# Interface edits in a minibinder against Immunity protein 50

The target is Immunity protein 50 from Actinomycetes, or possibly one domain of it: MLVVLELSDDLLRLEPGQIVYLSPLWSGPDAGTWAITVPLAPFSAADRFDPATFRPGTDGPEIVRTAIRGDFIDLPGSDLSALTNRTFDFPINPHPGYIDASIYLGGGHNPVDITRMEFGSAQSLSINVVLHAVFDFTQEGVEIANRSAVLHANLQFEQLD

The starting design is a minibinder of 77 residues: GVTVFLAAQTGEPQVTKEDVRELAINADPDELVARVKARVPDSVFVHAKYVPDGFIKLDLFNHETGDEQLFFVKDED

A model of the two together, with the target as the first chain:
Amino acid sequence: MLVVLELSDDLLRLEPGQIVYLSPLWSGPDAGTWAITVPLAPFSAADRFDPATFRPGTDGPEIVRTAIRGDFIDLPGSDLSALTNRTFDFPINPHPGYIDASIYLGGGHNPVDITRMEFGSAQSLSINVVLHAVFDFTQEGVEIANRSAVLHANLQFEQLD
Amino acid sequence: GVTVFLAAQTGEPQVTKEDVRELAINADPDELVARVKARVPDSVFVHAKYVPDGFIKLDLFNHETGDEQLFFVKDED
Repeated sequence: MLVVLELSDDLLRLEPGQIVYLSPLWSGPDAGTWAITVPLAPFSAADRFDPATFRPGTDGPEIVRTAIRGDFIDLPGSDLSALTNRTFDFPINPHPGYIDASIYLGGGHNPVDITRMEFGSAQSLSINVVLHAVFDFTQEGVEIANRSAVLHANLQFEQLD
Repeated sequence: GVTVFLAAQTGEPQVTKEDVRELAINADPDELVARVKARVPDSVFVHAKYVPDGFIKLDLFNHETGDEQLFFVKDED
């Protein structure tokens, strides 16, 4: 009998992350775009997944450490002042302008569509954001149920040249 | 030649730019993943795909430590 695991709300607790602007002086293909990395609070796999279908050492570690990472994010400006109190919508993969986002979980690199980013007020070098995310575990064959989530994160700003 | 750009790094490096440059010679994303996986511990997930401008986006993630590296790679031959 196949058991599909769930990435429940209590596992989607975000820790402070980073938001980065890659300036036009940056030599990579992502120059002029933004990127984010948002860690999840680590959790015990044994307490959250069926032990019969998730085993340490064969299906991944007992303590899960992972993050949501997004690249090629089309946001305006070059610092947080351009984002403060604004909301931005994005298409889903593979439509042009989508955020190239993912989460490593269940032994796979799983696509995440971030369709909306709602920014709060910037405070010095940090900003709160609400992420509207759709997790897709089917493309990598990971036995976790697909889901949507509305996630709250605090991001520390950095510019890279 | 092969152009390698380290776009992001969190924690300890899994491989160097020089390693990636060597491993990416004449490699498509699947070949690059296989070559990189042979150089890192089993705890490191490796993923690669084509992105704009002929680059390969190479992601490494150590699921025991949370360490992460992101490279953009282009073989311009």

The site on the target spans strands and loops. Asp71 and Asp100 form an acidic patch, Trp26, Pro29 and Phe72 offer nonpolar surface, and Tyr104, Gly107 and His109 provide a further place to pack. The binder meets this site mainly with its strands, and its Lys49 and Lys57 form salt bridges to the acidic patch.

All structures and outcomes here are computed, not measured, with each effect drawn from a comparison of predicted interfaces. Every edit is in the binder. Each mutant is built from, and compared with, the current lead, which at first is the starting design.

Mutant 1. Changing alanine 7 to leucine, in the first strand, leaves computed binding about the same. The alanine only grazes the target, whereas leucine rests against target Leu22 and Trp26. Elsewhere some packing is lost, including that of binder Phe61 against target Arg65, which may offset the new contacts. The edit is not kept.

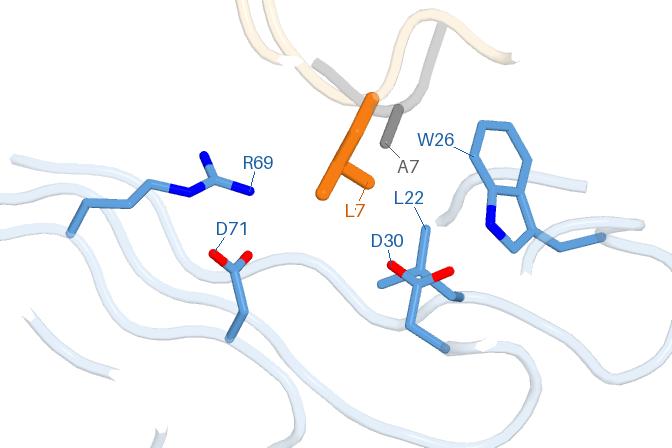
Alanine 7 to leucine, with the old side chain in gray, the new one in orange and target residues, including Leu22, Trp26 and Asp30, in blue. Each close-up shows one of several predicted models, with close polar atoms joined by dashes; the text follows the consensus of the predictions, so the two can differ.

Mutant 2. Lysine 57 to glutamate, in the third strand, gives a large predicted loss. The lysine forms salt bridges with target Asp71 and Asp100, and glutamate puts a negative charge beside both. Attraction probably turns to repulsion, and a new salt bridge from binder Glu64 to target Arg55 does not make up for it. Lys57 stays.

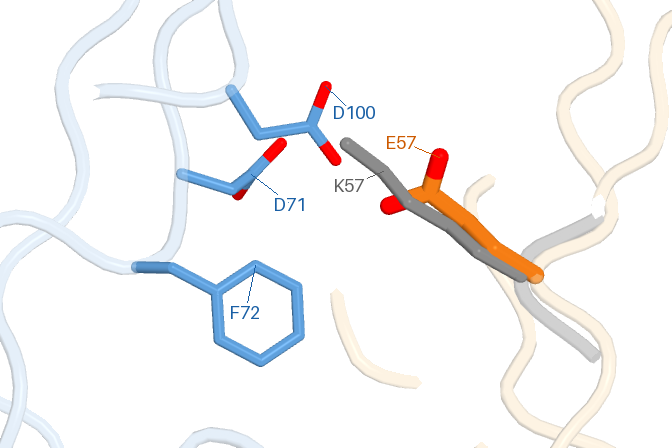
Lysine 57 to glutamate, beside target Asp71, Phe72 and Asp100.

Mutant 3. Phenylalanine 5 to asparagine, in the first strand, is favored by the calculation. The ring lies along target Trp26, Ser27 and Gly28, while the smaller amide makes a hydrogen bond to Ser27. Binder Asp59 also gains a hydrogen bond to target Tyr104, although contacts with target Arg65 are lost. The gain may reflect the new polar bonds or an easier fit against the target loop. This mutant becomes the current lead.

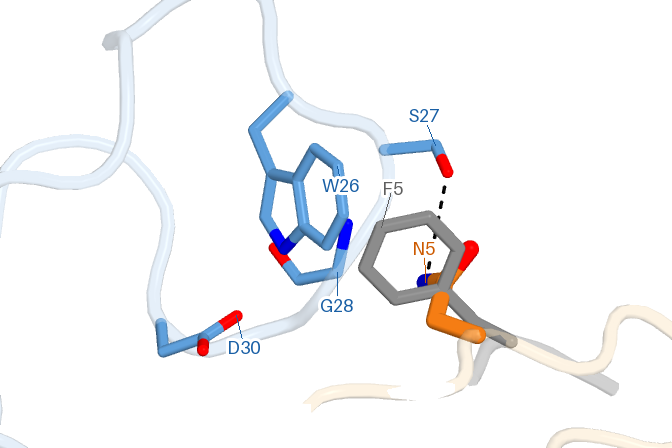
Phenylalanine 5 to asparagine, with target Trp26, Ser27, Gly28 and Asp30.

Mutant 4. Alanine 8 to tyrosine in the first strand, with lysine 49 to asparagine in the second, makes little predicted difference. Where alanine scarcely reaches target Arg69, tyrosine packs against Gln18, Thr37 and Arg69 and hydrogen-bonds to Gln18. Meanwhile, binder position 49 gives up its salt bridge to target Asp100. The two effects may cancel, or both may be small. Neither edit is carried forward.

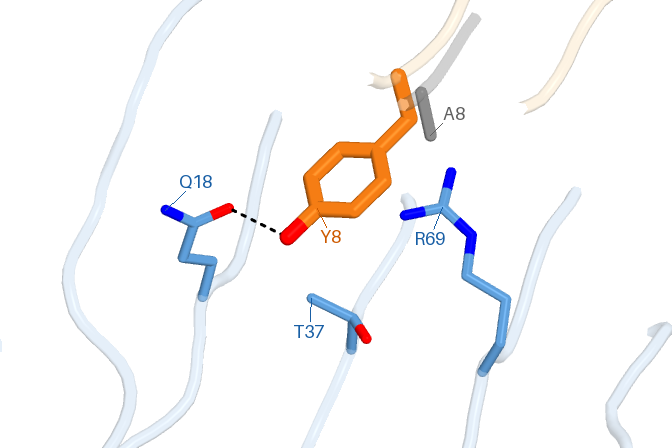
Alanine 8 to tyrosine, near target Gln18, Thr37 and Arg69.

Mutant 5. With phenylalanine 45 to isoleucine in the second strand and phenylalanine 55 to tyrosine in the third, computed binding holds steady. Each new side chain inherits the old packing, Ile45 against target Tyr104 and Gly107, and Tyr55 against target Pro29. Binder Asp59 loses its hold on target Tyr104 at no evident net cost. The current lead is unchanged.

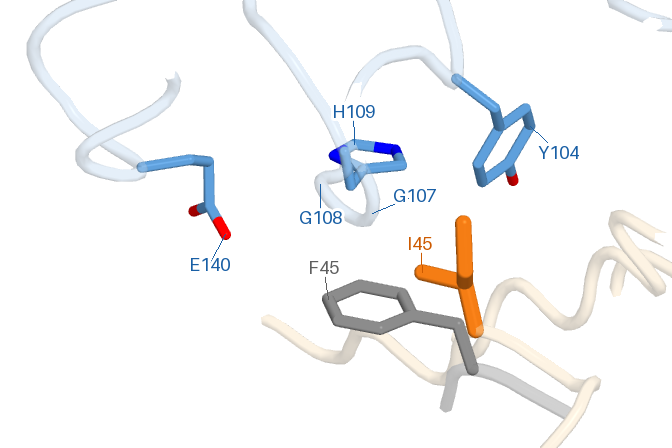
Phenylalanine 45 to isoleucine, with target Tyr104, Gly107, Gly108 and His109.

Mutant 6. Valine 51 to tyrosine in the second strand, with glycine 66 to glutamate in the fourth, yields a far poorer predicted binder. In the current lead, Val51 sits against target Phe72 and Gly66 just brushes target Arg65. The mutant cannot be placed on the target with confidence, so its contacts offer no explanation. Tyrosine may be too bulky, or the backbone may need glycine's flexibility. Both edits are dropped.

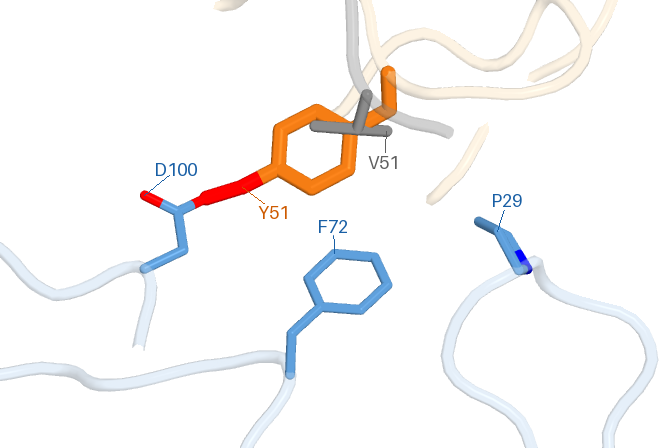
Valine 51 to tyrosine, with target Pro29, Phe72 and Asp100.

Mutant 7. Leucine 60 to phenylalanine in the third strand, paired with glycine 66 to asparagine, sends computed binding sharply down. Leucine's marginal contact with target Tyr104 gives way to no consistent contact, while Asn66 packs against target Arg65. The binder shifts, parting its Asp59 from target Tyr104 and its Phe61 from target Thr66. This mutant and the previous one both replace Gly66, which suggests a common cause without isolating it. Neither edit is kept.

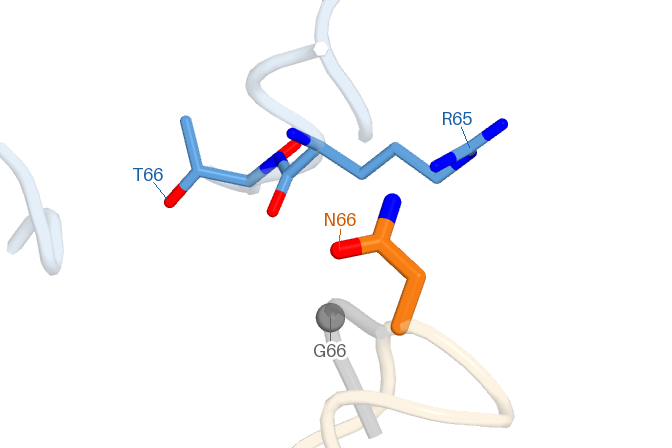
Glycine 66 to asparagine, beside target Arg65 and Thr66.

Mutant 8. Lysine 57 to histidine and phenylalanine 61 to tryptophan, both in the third strand, are predicted to destabilize the complex greatly. Histidine, shorter and mostly uncharged, offers a hydrogen bond to target Asp71 in place of the salt bridges to Asp71 and Asp100. Tryptophan retains the packing against target Thr66 and Tyr104 and adds Arg65. Given mutant 2, the lost charge is the likelier cause, though the larger ring may contribute. The current lead stands.

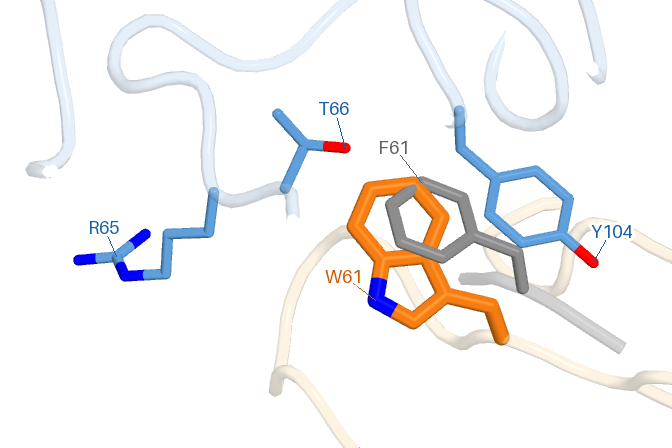
Phenylalanine 61 to tryptophan, with target Arg65, Thr66 and Tyr104.

Mutant 9. Asparagine 5 to leucine brings a predicted gain. The hydrogen bond to target Ser27 is exchanged for packing against Trp26 and Ser27. Elsewhere, binder Phe61 regains target Arg65, and binder His63 hydrogen-bonds to that arginine's backbone and packs against target Tyr104. Since asparagine and leucine both outrank phenylalanine, a medium-sized side chain seems to fit here, with leucine adding nonpolar surface suited to the tryptophan. The Leu5 mutant becomes the current lead.

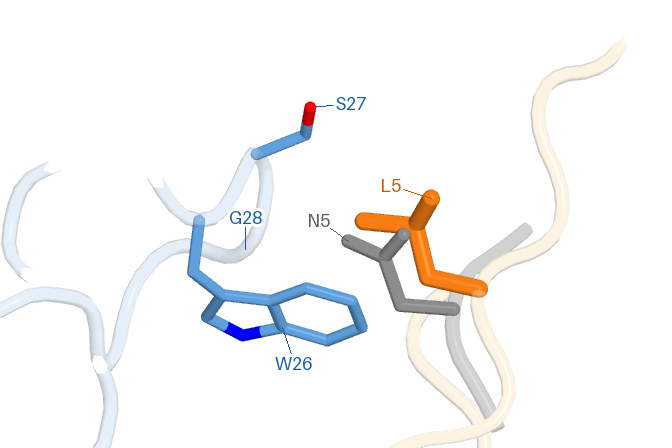
Asparagine 5 to leucine, next to target Trp26, Ser27 and Gly28.

Mutant 10. Glutamate 64 to aspartate, in a binder loop, is neutral in the calculation. The shorter acid keeps the backbone hydrogen bond to target Arg65 and trades packing against target Pro61 for a salt bridge with target Arg55. Salt bridges exposed to water often add little, which may be the case here. Glu64 is retained.

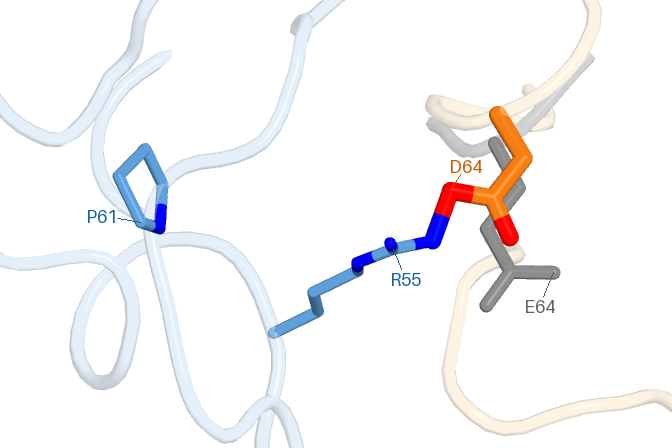
Glutamate 64 to aspartate, with target Arg55 and Pro61.

Mutant 11. When phenylalanine 45 to leucine is combined with leucine 60 to valine, computed binding goes up. Leu45 still covers target Tyr104 and Gly107 but gives up the ring's contacts with Gly108 and His109. Val60 lightly touches target Tyr104, where leucine has no lasting contact in the current lead. The contacts that binder Phe61 and His63 gained in mutant 9 disappear. These changes do not explain the gain, and neither edit can be credited alone. Both pass into the current lead.

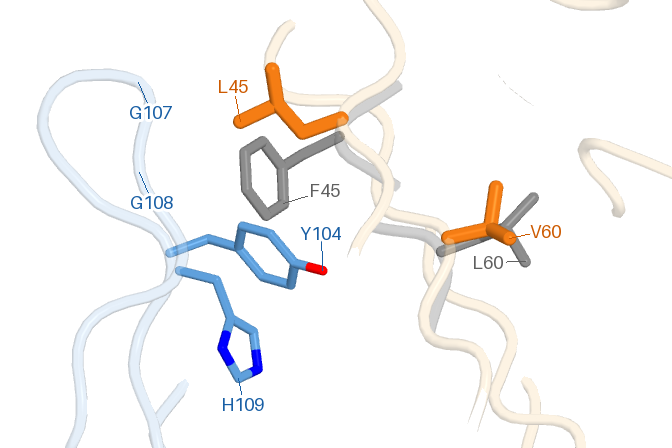
Phenylalanine 45 to leucine and leucine 60 to valine, with target Tyr104, Gly107, Gly108 and His109.

Mutant 12. Aspartate 59 to isoleucine, in the third strand, is strongly disfavored by the calculation. Aspartate packs against target Tyr104 and hydrogen-bonds to it, whereas isoleucine leans on target His109. The binder moves, and its Leu45 leaves target Tyr104 and Gly107. Mutant 5 loses the same hydrogen bond without a net penalty, so the branched, nonpolar side chain and the displacement probably matter more than that bond alone. Asp59 stays.

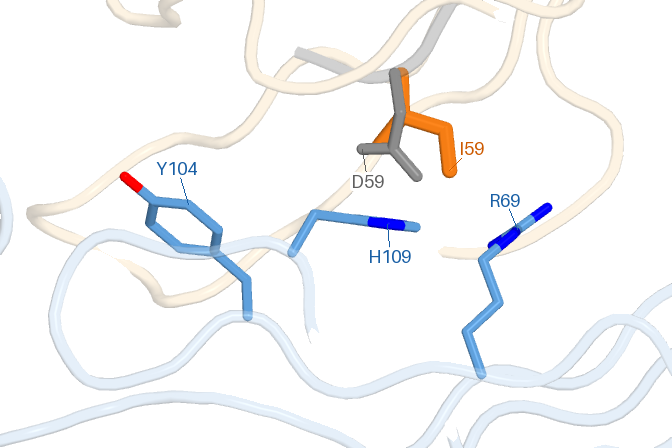
Aspartate 59 to isoleucine, among target Arg69, Tyr104 and His109.

Mutant 13. Histidine 47 to tyrosine, in the second strand, gives neither a predicted gain nor a loss. Both rings pack against target His109, and the other contacts are undisturbed, so either seems able to do the job. The current lead keeps His47.

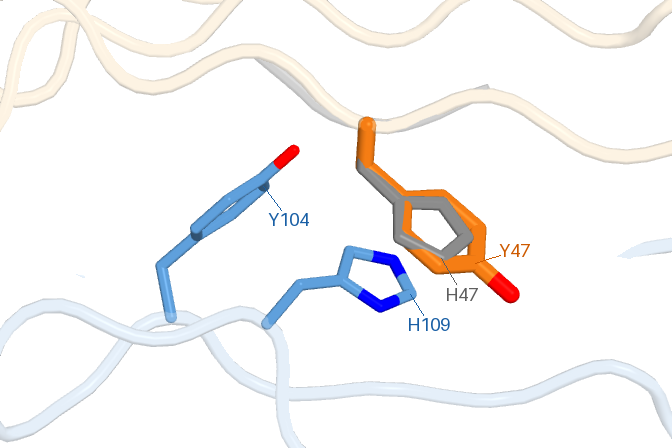
Histidine 47 to tyrosine, near target Tyr104 and His109.

Mutant 14. Proline 52 to methionine, also in the second strand, produces an about equal predicted binder. Methionine preserves proline's contact with target Phe72 and extends to target Pro29. The added packing may be too small to outweigh the cost of ordering a flexible side chain. The edit is set aside.

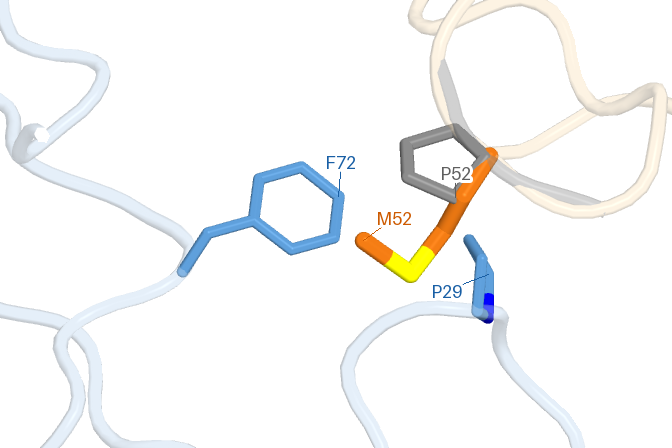
Proline 52 to methionine, with target Pro29 and Phe72.

Mutant 15. Phenylalanine 61 to arginine, with leucine 70 to isoleucine in the fourth strand, is predicted to destabilize the complex. Arginine keeps the packing against target Thr66 and Tyr104 and adds a hydrogen bond to the backbone of Arg65. Ile70 settles against target Arg69, which leucine only skims, and binder His47 gains a hydrogen bond to target His109. The added contacts do not account for the loss, though a positive charge near target Arg65 may be costly. Both edits are discarded.

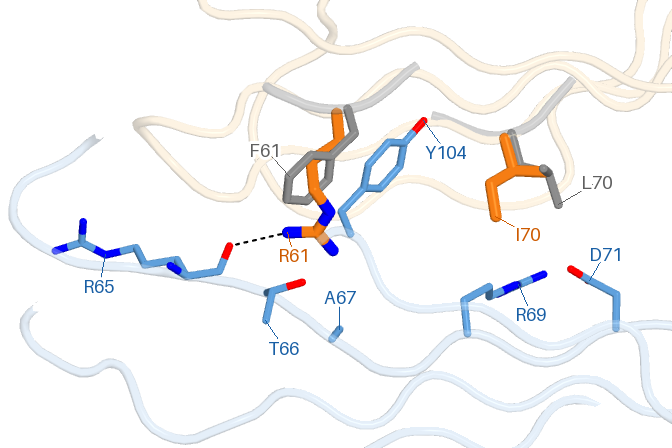
Phenylalanine 61 to arginine and leucine 70 to isoleucine, with target Arg65, Thr66, Arg69 and Tyr104.

Mutant 16. Leucine 45 to serine together with aspartate 59 to serine leaves computed binding essentially level. Ser45 loses target Gly107 but still touches Tyr104. Like aspartate, Ser59 packs against that tyrosine and hydrogen-bonds to it, and it adds a backbone hydrogen bond. A small polar residue thus seems acceptable at position 59, although the two edits could be offsetting each other. Neither is adopted.

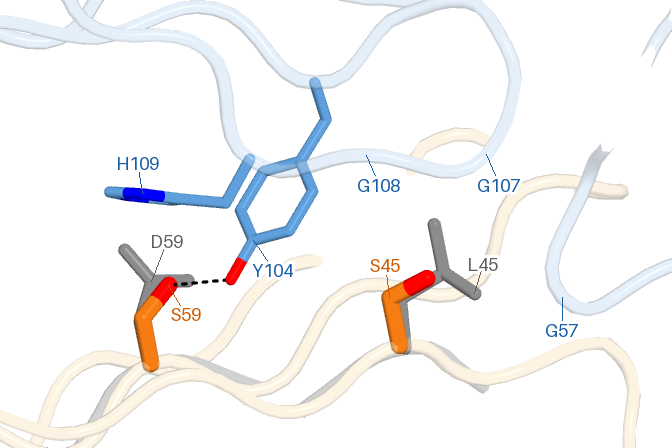
Leucine 45 to serine and aspartate 59 to serine, with target Tyr104, Gly107, Gly108 and His109.

The best design of the series is mutant 11, a far better predicted binder than the starting design: GVTVLLAAQTGEPQVTKEDVRELAINADPDELVARVKARVPDSVLVHAKYVPDGFIKLDVFNHETGDEQLFFVKDED

It differs from the start by phenylalanine 5 to leucine, phenylalanine 45 to leucine and leucine 60 to valine, and its interface is predicted with confidence.

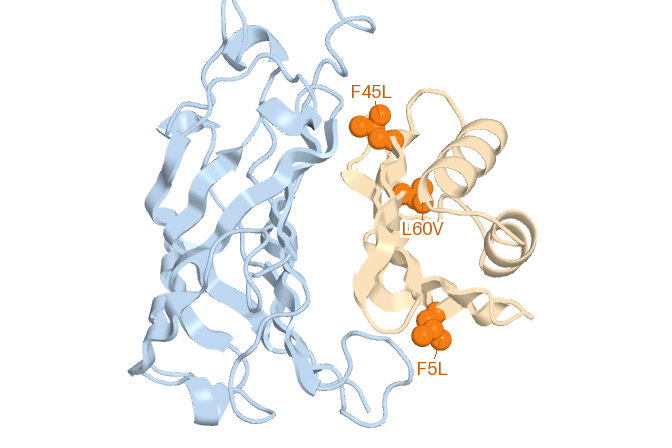
The final complex, with the target in pale blue, the binder in pale orange and the side chains that differ from the start as orange spheres.

Against this target, the predictions favor a positive side chain at binder position 57, where lysine reaches both target Asp71 and Asp100. Binder Lys49 also pairs with Asp100, though the case for needing it is weaker. At position 5 they favor a medium-sized side chain, best of all leucine against target Trp26.

Around target Tyr104, the favored binder arrangement is a small polar residue at 59, phenylalanine at 61, and leucine at 45 together with valine at 60, although position 45 appears tolerant. Binder Val51, Pro52, Phe55 and Phe72 supply nonpolar cover for target Pro29 and Phe72, and either histidine or tyrosine at 47 serves against target His109.

The calculations argue most directly against an acid at 57 and a branched, nonpolar residue such as isoleucine at 59. On the less certain evidence of paired edits, they also disfavor replacing Gly66 or introducing tyrosine at 51, histidine at 57, phenylalanine at 60, arginine or tryptophan at 61, or isoleucine at 70. Extra packing from larger side chains at 7, 8 or 52 brings no net predicted gain in these mutants, so matching charge and size to the site appears to count for more than adding contacts.